The target is a YqcC family protein from Methylobacter.

Target sequence: MVCDKRQRIAELLFDVEVQLRRLNYWQVTVPSIEALSSGLPFSCDTLTFPQWLQFIFLPKMHNLIECSAPLPTACAITPYAKEYFKRTDAGVQTLLAHLNEIDTLLTDL

Starting minibinder sequence: QPLSERQHRIVRRAIRYYRRTPGLSMEAAIRRAASDLSDEDVRRLAPVAERLLALASRRYRFGAANQ

All structures and changes in binding described here come from prediction, not from experiment.

What happens when the binder takes the mutation A56V? The step is predicted to be strongly deleterious. Ala56, on the binder's third helix, rests against the target's Pro41 and Tyr80, and with valine the binder has no reliable placement. The space probably fits a methyl group but not a branched side chain. The starting sequence remains the working design.

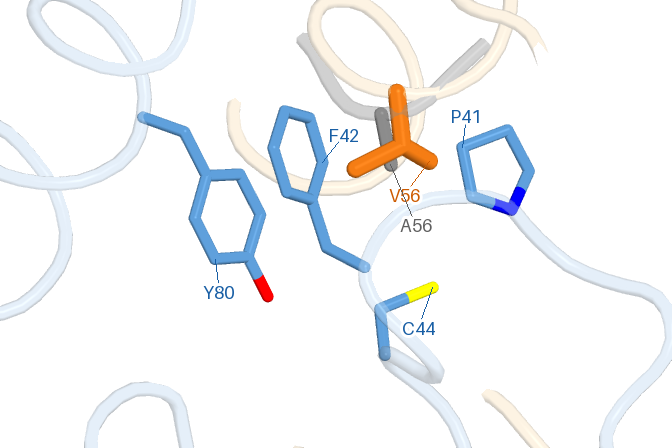
A56V is shown with the old side chain in gray, the new one in orange, and target residues Pro41, Phe42, Cys44 and Tyr80 in blue. In every panel, a dashed line is a polar contact in that particular model; the text goes by what most predictions agree on, which may be fewer bonds.

How do L52W and F62I fare together? They are predicted to be highly deleterious and are dropped. The binder's Leu52, in helix 3, nestles against the target's Tyr80, Glu83 and Tyr84, while its loop residue Phe62 lies on target Cys75. The variant has no dependable binding mode. Tryptophan may be too bulky for the leucine site, but either mutation could be responsible.

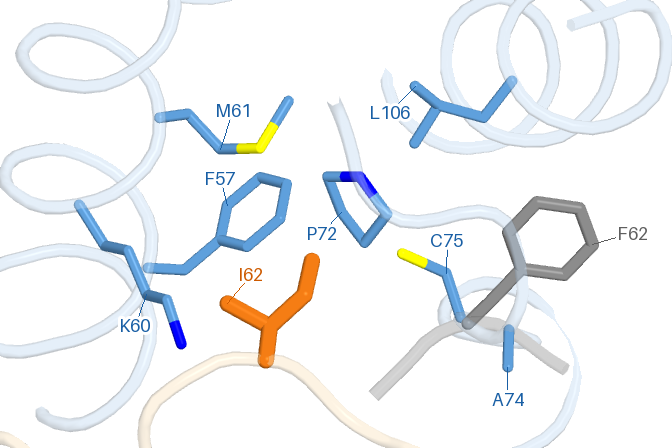
F62I is overlaid on the earlier pose, near target residues including Phe57, Pro72 and Cys75.

What does L53Y do? It is predicted to be neutral, so the working design keeps its leucine. Both side chains only graze the target's Leu40 and Cys44 from helix 3, suggesting a peripheral position with room for a ring. Binder Pro2 picks up a contact with target Arg87, to no evident advantage.

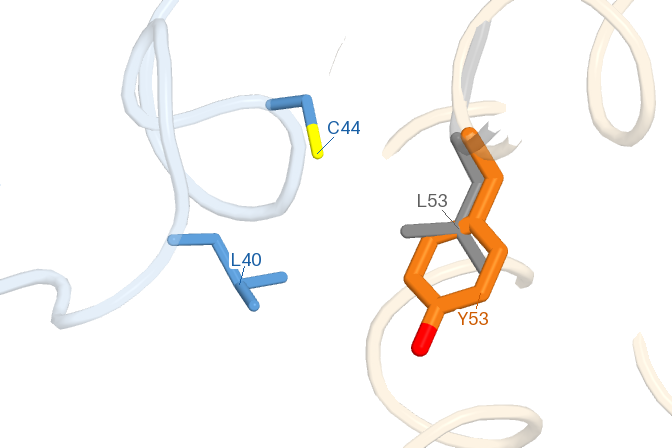
L53Y is shown beside the target's Leu40 and Cys44.

What follows from pairing L53F with S57T? The prediction is beneficial, and this becomes the working design. Phe53 settles onto the target's Leu40, which leucine only brushed, while neither serine nor threonine at 57 makes a lasting contact. The binder also shifts, bringing its Val48 against target Lys86. Better hydrophobic packing is a plausible cause, though the two helix 3 mutations cannot be credited separately.

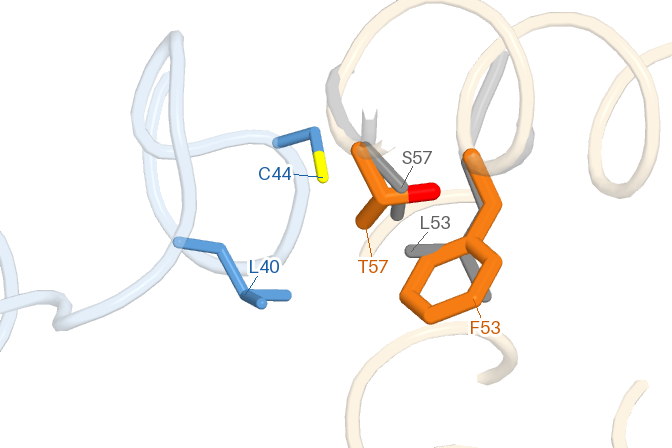
L53F and S57T are shown with the target's Leu40 and Cys44.

How does the binder respond to F62M? This mutation is predicted to be beneficial and is carried forward. In the shifted pose, the loop's Phe62 has no stable contact, whereas methionine lightly touches the target's Thr73. Binder Val48 loses its packing on target Lys86. A flexible side chain may suit the loop, but these contacts hardly explain the gain.

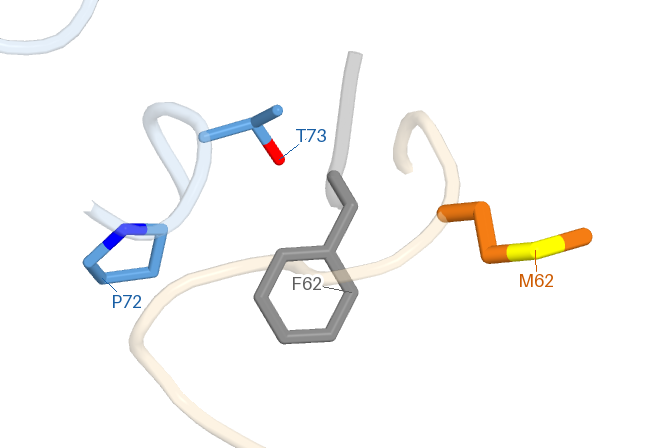
F62M is shown near the target's Pro72 and Thr73.

What is the effect of L55S? A strongly deleterious effect is predicted, and leucine stays. From helix 3, Leu55 spans the target's Pro79, Tyr80 and Glu83, but serine reaches only Tyr80. Binder Arg16 also loses a hydrogen bond to the backbone of target Asp45. A small polar side chain probably leaves too much of this patch uncovered.

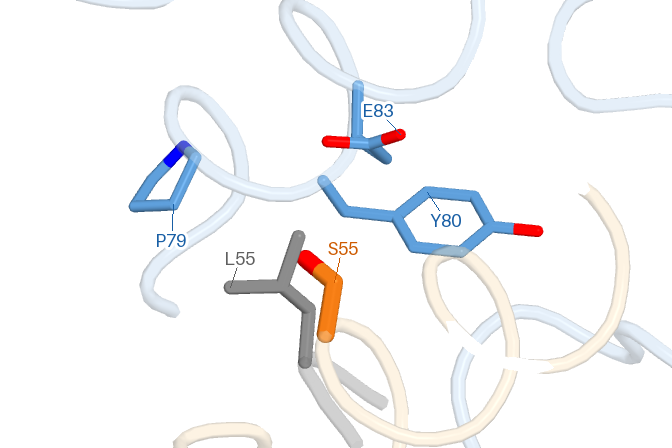
L55S is shown with the target's Pro79, Tyr80 and Glu83.

What comes of combining Y18H and M62F? The pair is predicted to be very deleterious and is set aside. Position 18, in the binder's first helix, holds no steady contact as tyrosine or histidine. Restoring Phe62 gives up the light touch on target Thr73 and undoes an earlier gain, which probably contributes. The contacts alone do not account for so large a loss.

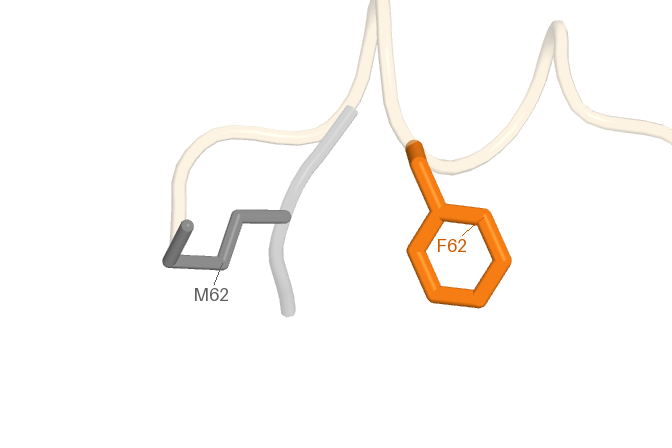
M62F is shown with the old binder overlaid on the new pose and no target residue near enough to draw.

Where do L55E and A56R lead? This step is predicted to be severely deleterious, leaving the working design unchanged. Binder Leu55 covers the target's Pro79, Tyr80 and Glu83, and Ala56 now tucks against its Pro41, Phe42, Cys44 and Tyr80. No convincing complex emerges for the variant. Glutamate could repel Glu83, and arginine could overfill a site that already seems too tight for valine.

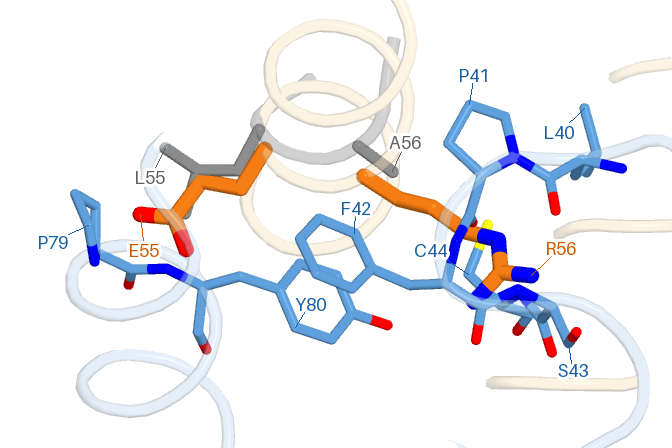
L55E and A56R are overlaid on the earlier pose, among target residues including Pro41, Phe42, Pro79 and Tyr80.

How does the combination of V48S and Y60R turn out? It is predicted to be beneficial, and both mutations enter the working design. In helix 3, Val48 only skims the target's Glu83, whereas Ser48 hydrogen-bonds to its Lys86. The loop's Tyr60 packs against target Cys75 and Ala76 and hydrogen-bonds to the Cys75 backbone, while Arg60 merely brushes target Pro41. Binder Arg16 also loses its hydrogen bond to the target's Asp45 backbone. The serine's new bond may offset these losses, but neither mutation is tested alone.

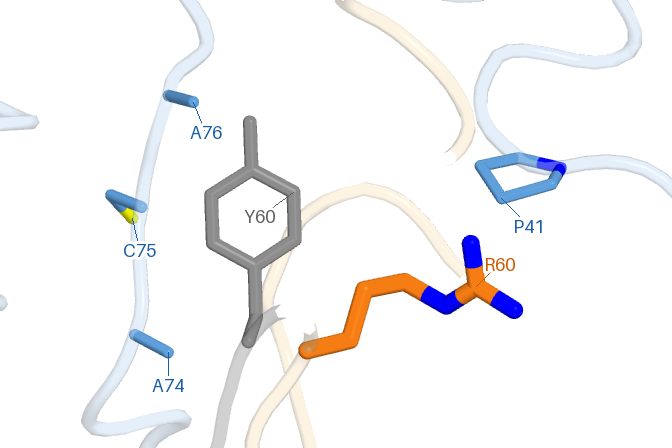
Y60R is shown with the target's Pro41, Ala74, Cys75 and Ala76.

What if S48Q and L52S are introduced? The predicted result is strongly deleterious, and neither is kept. The step replaces both the serine bonded to target Lys86 and the leucine seated on target Tyr80, Glu83 and Tyr84, and the binder's placement becomes uncertain. Glutamine may be too long to reproduce the bond, and serine at 52 offers little nonpolar surface to the tyrosine rings.

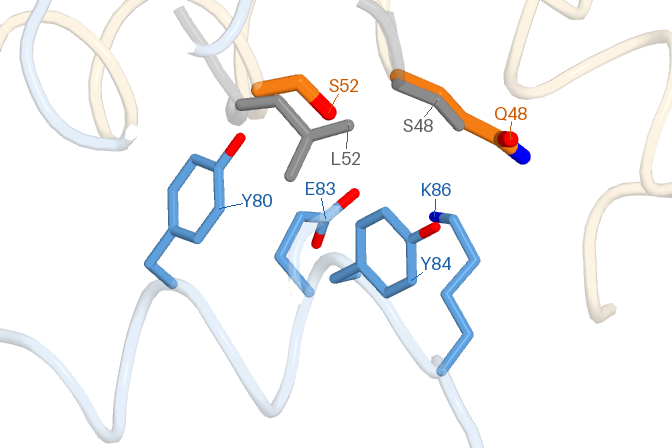
S48Q and L52S are overlaid on the earlier pose beside the target's Tyr80, Glu83, Tyr84 and Lys86.

What do S48I and A56R do as a pair? They are predicted to be highly deleterious, so the working design stands. Isoleucine lacks the hydroxyl with which Ser48 engages target Lys86, and arginine is far larger than the alanine lodged against target Pro41, Cys44 and Tyr80. No reliable arrangement is found. Crowding at 56 would fit the earlier results, though this step does not isolate it.

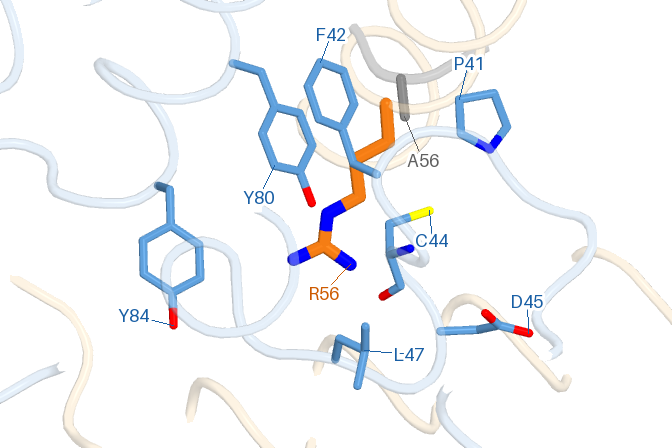
A56R is overlaid on the earlier pose, among target residues including Pro41, Cys44 and Tyr80.

What difference does A64V make? The mutation is predicted to be deleterious and is not adopted. Ala64, in the loop after helix 3, lightly touches the target's Lys60, Pro72 and Ala74, whereas valine keeps no steady contact. Its branching may prevent the loop from lying close to the target.

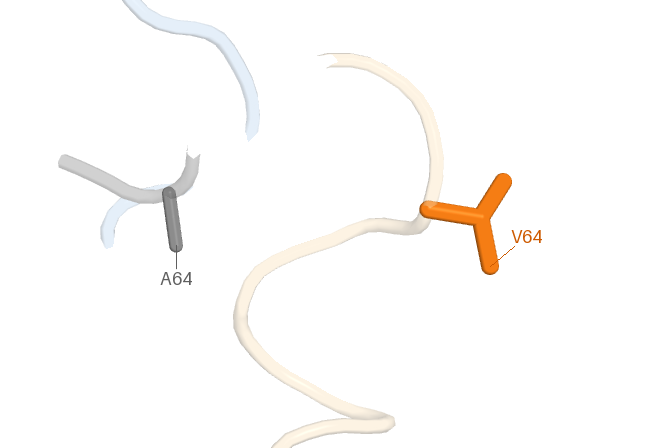
A64V is shown with the old binder overlaid on the new pose and no target residue within drawing range.

How does R16M compare with the working design? It is predicted to be deleterious, and arginine is retained. From helix 1, Arg16 skims the target's Asp45 and Thr46, while methionine skims only Asp45. Nearby, binder Arg12 loses its contact with target Thr48. A positive charge probably suits this aspartate-bearing loop even without a steady salt bridge.

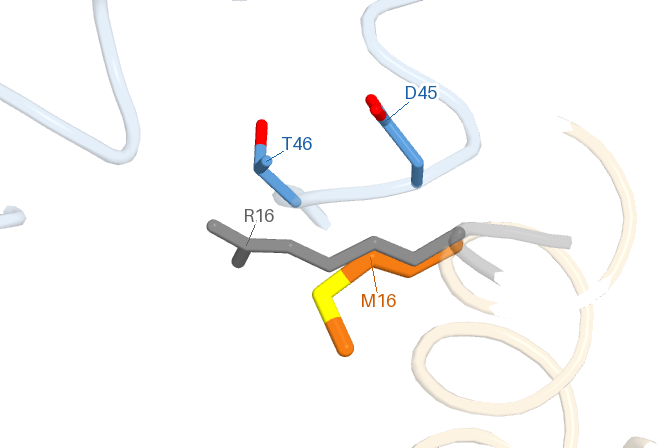
R16M is shown next to the target's Asp45 and Thr46.

What results from L55A with N66A? A severely deleterious change is predicted, and both are discarded. Besides shortening the leucine over target Pro79, Tyr80 and Glu83, the step trims Asn66, a binder loop residue that packs against target Pro41, Phe42 and Trp52. Asn66 also makes a backbone-to-backbone hydrogen bond with Phe42, which alanine could in principle keep. The variant has no well-defined pose, perhaps because of lost side-chain packing at either site.

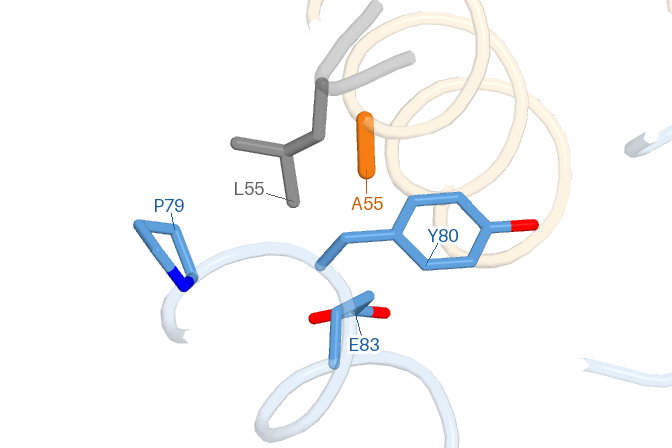
L55A is overlaid on the earlier pose with the target's Pro79, Tyr80 and Glu83.

How do H8S and R51K affect the complex? Together they are predicted to be strongly deleterious and are not carried forward. His8, in helix 1, lies against the target's Tyr84 and hydrogen-bonds to its backbone. Arg51, in helix 3, packs against target Glu83 and forms a salt bridge with it. The variant cannot be placed with confidence. Serine may fall short of Tyr84, and lysine keeps the charge but lacks arginine's broad hydrogen-bonding tip.

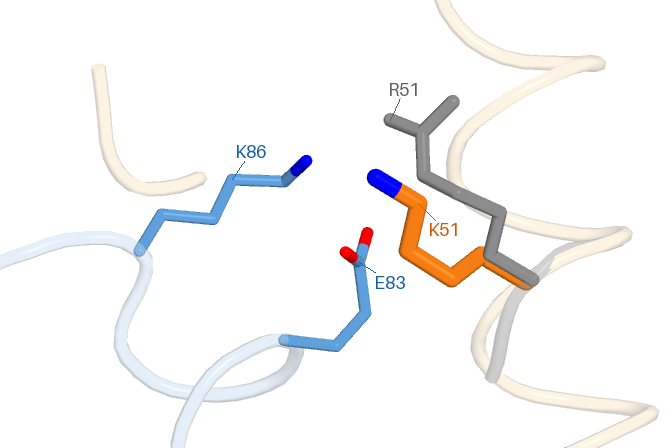
R51K is overlaid on the earlier pose near the target's Glu83 and Lys86.

What about R51M by itself? This step is predicted to be very deleterious, so Arg51 stays. Methionine removes a like charge near the target's Lys86, but it cannot form the salt bridge with target Glu83, and no trustworthy pose remains. The attraction to Glu83 seems to outweigh any repulsion from Lys86.

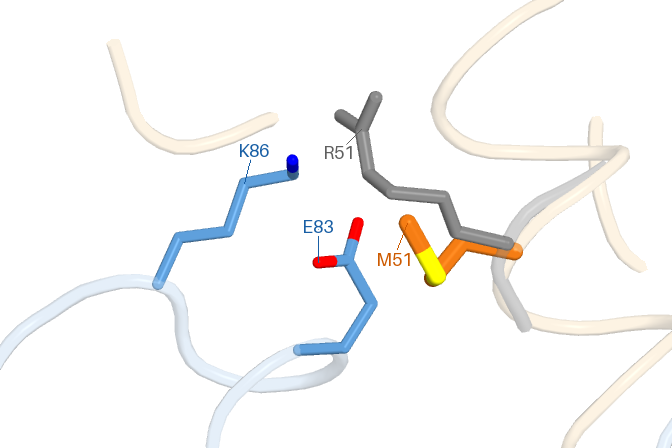
R51M is overlaid on the earlier pose beside the target's Glu83 and Lys86.

What happens with L3A and R60N? The outcome is predicted to be highly deleterious, and the working design is unchanged. Near the binder's N-terminus, Leu3 leans on target Lys86, and in the loop after helix 3, Arg60 grazes target Pro41. Neither shorter replacement holds a contact. The binder shifts, its His8 and Ser48 gaining hydrogen bonds to the target's Tyr84 and Glu83 respectively, but these apparently do not compensate.

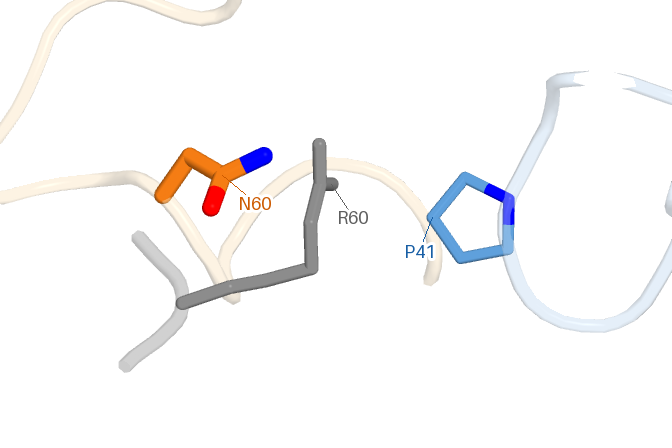
R60N is shown near the target's Pro41.

What does S48I do on its own? It is predicted to be strongly deleterious, and serine is kept. The hydrogen bond to target Lys86 disappears, and isoleucine makes no lasting contact in its place. That bond probably matters in this design, although earlier versions manage with valine, so isoleucine's extra bulk may also count.

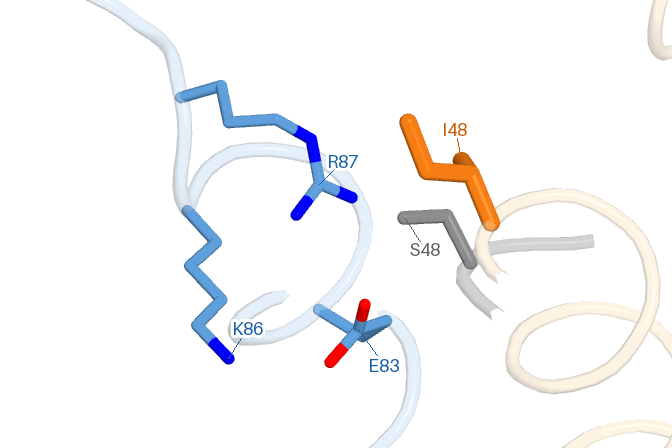
S48I is shown with the target's Glu83, Lys86 and Arg87.

The best design overall carries V48S, L53F, S57T, Y60R and F62M. It is predicted to bind far better than the starting sequence, with a confidently modelled interface.

Final sequence: QPLSERQHRIVRRAIRYYRRTPGLSMEAAIRRAASDLSDEDVRRLAPSAERLFALATRRRRMGAANQ

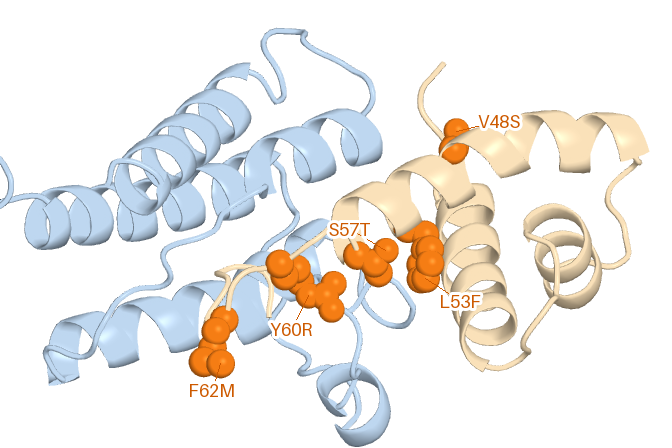
The whole final complex is shown with the target in pale blue, the binder in pale orange, and side chains that differ from the start as orange spheres.

The predictions favor a binder whose third helix fits closely against the target's surface from Pro79 to Tyr84. That means leucine at binder position 55, probably leucine at 52, and a small alanine at 56 between target Pro41 and Tyr80. Beside this core, they favor Arg51 paired with target Glu83 and Ser48 hydrogen-bonded to target Lys86.

On the binder's first helix, the favored design places His8 against target Tyr84 and runs Arg12, Ile15, Arg16 and Arg19 along the target loop around Asp45, with Arg19 forming a salt bridge to that aspartate. Of these, only Arg16 is tested alone. In the binder's tail, the predictions prefer methionine to phenylalanine at 62 and alanine to valine at 64, while Asn66 stays against target Phe42. Phe53, Thr57 and Arg60 are supported only as members of pairs.

The changes to avoid, by these predictions, are enlarging Ala56, shrinking Leu55, putting isoleucine at 48, and removing the positive charge at 16 or 51.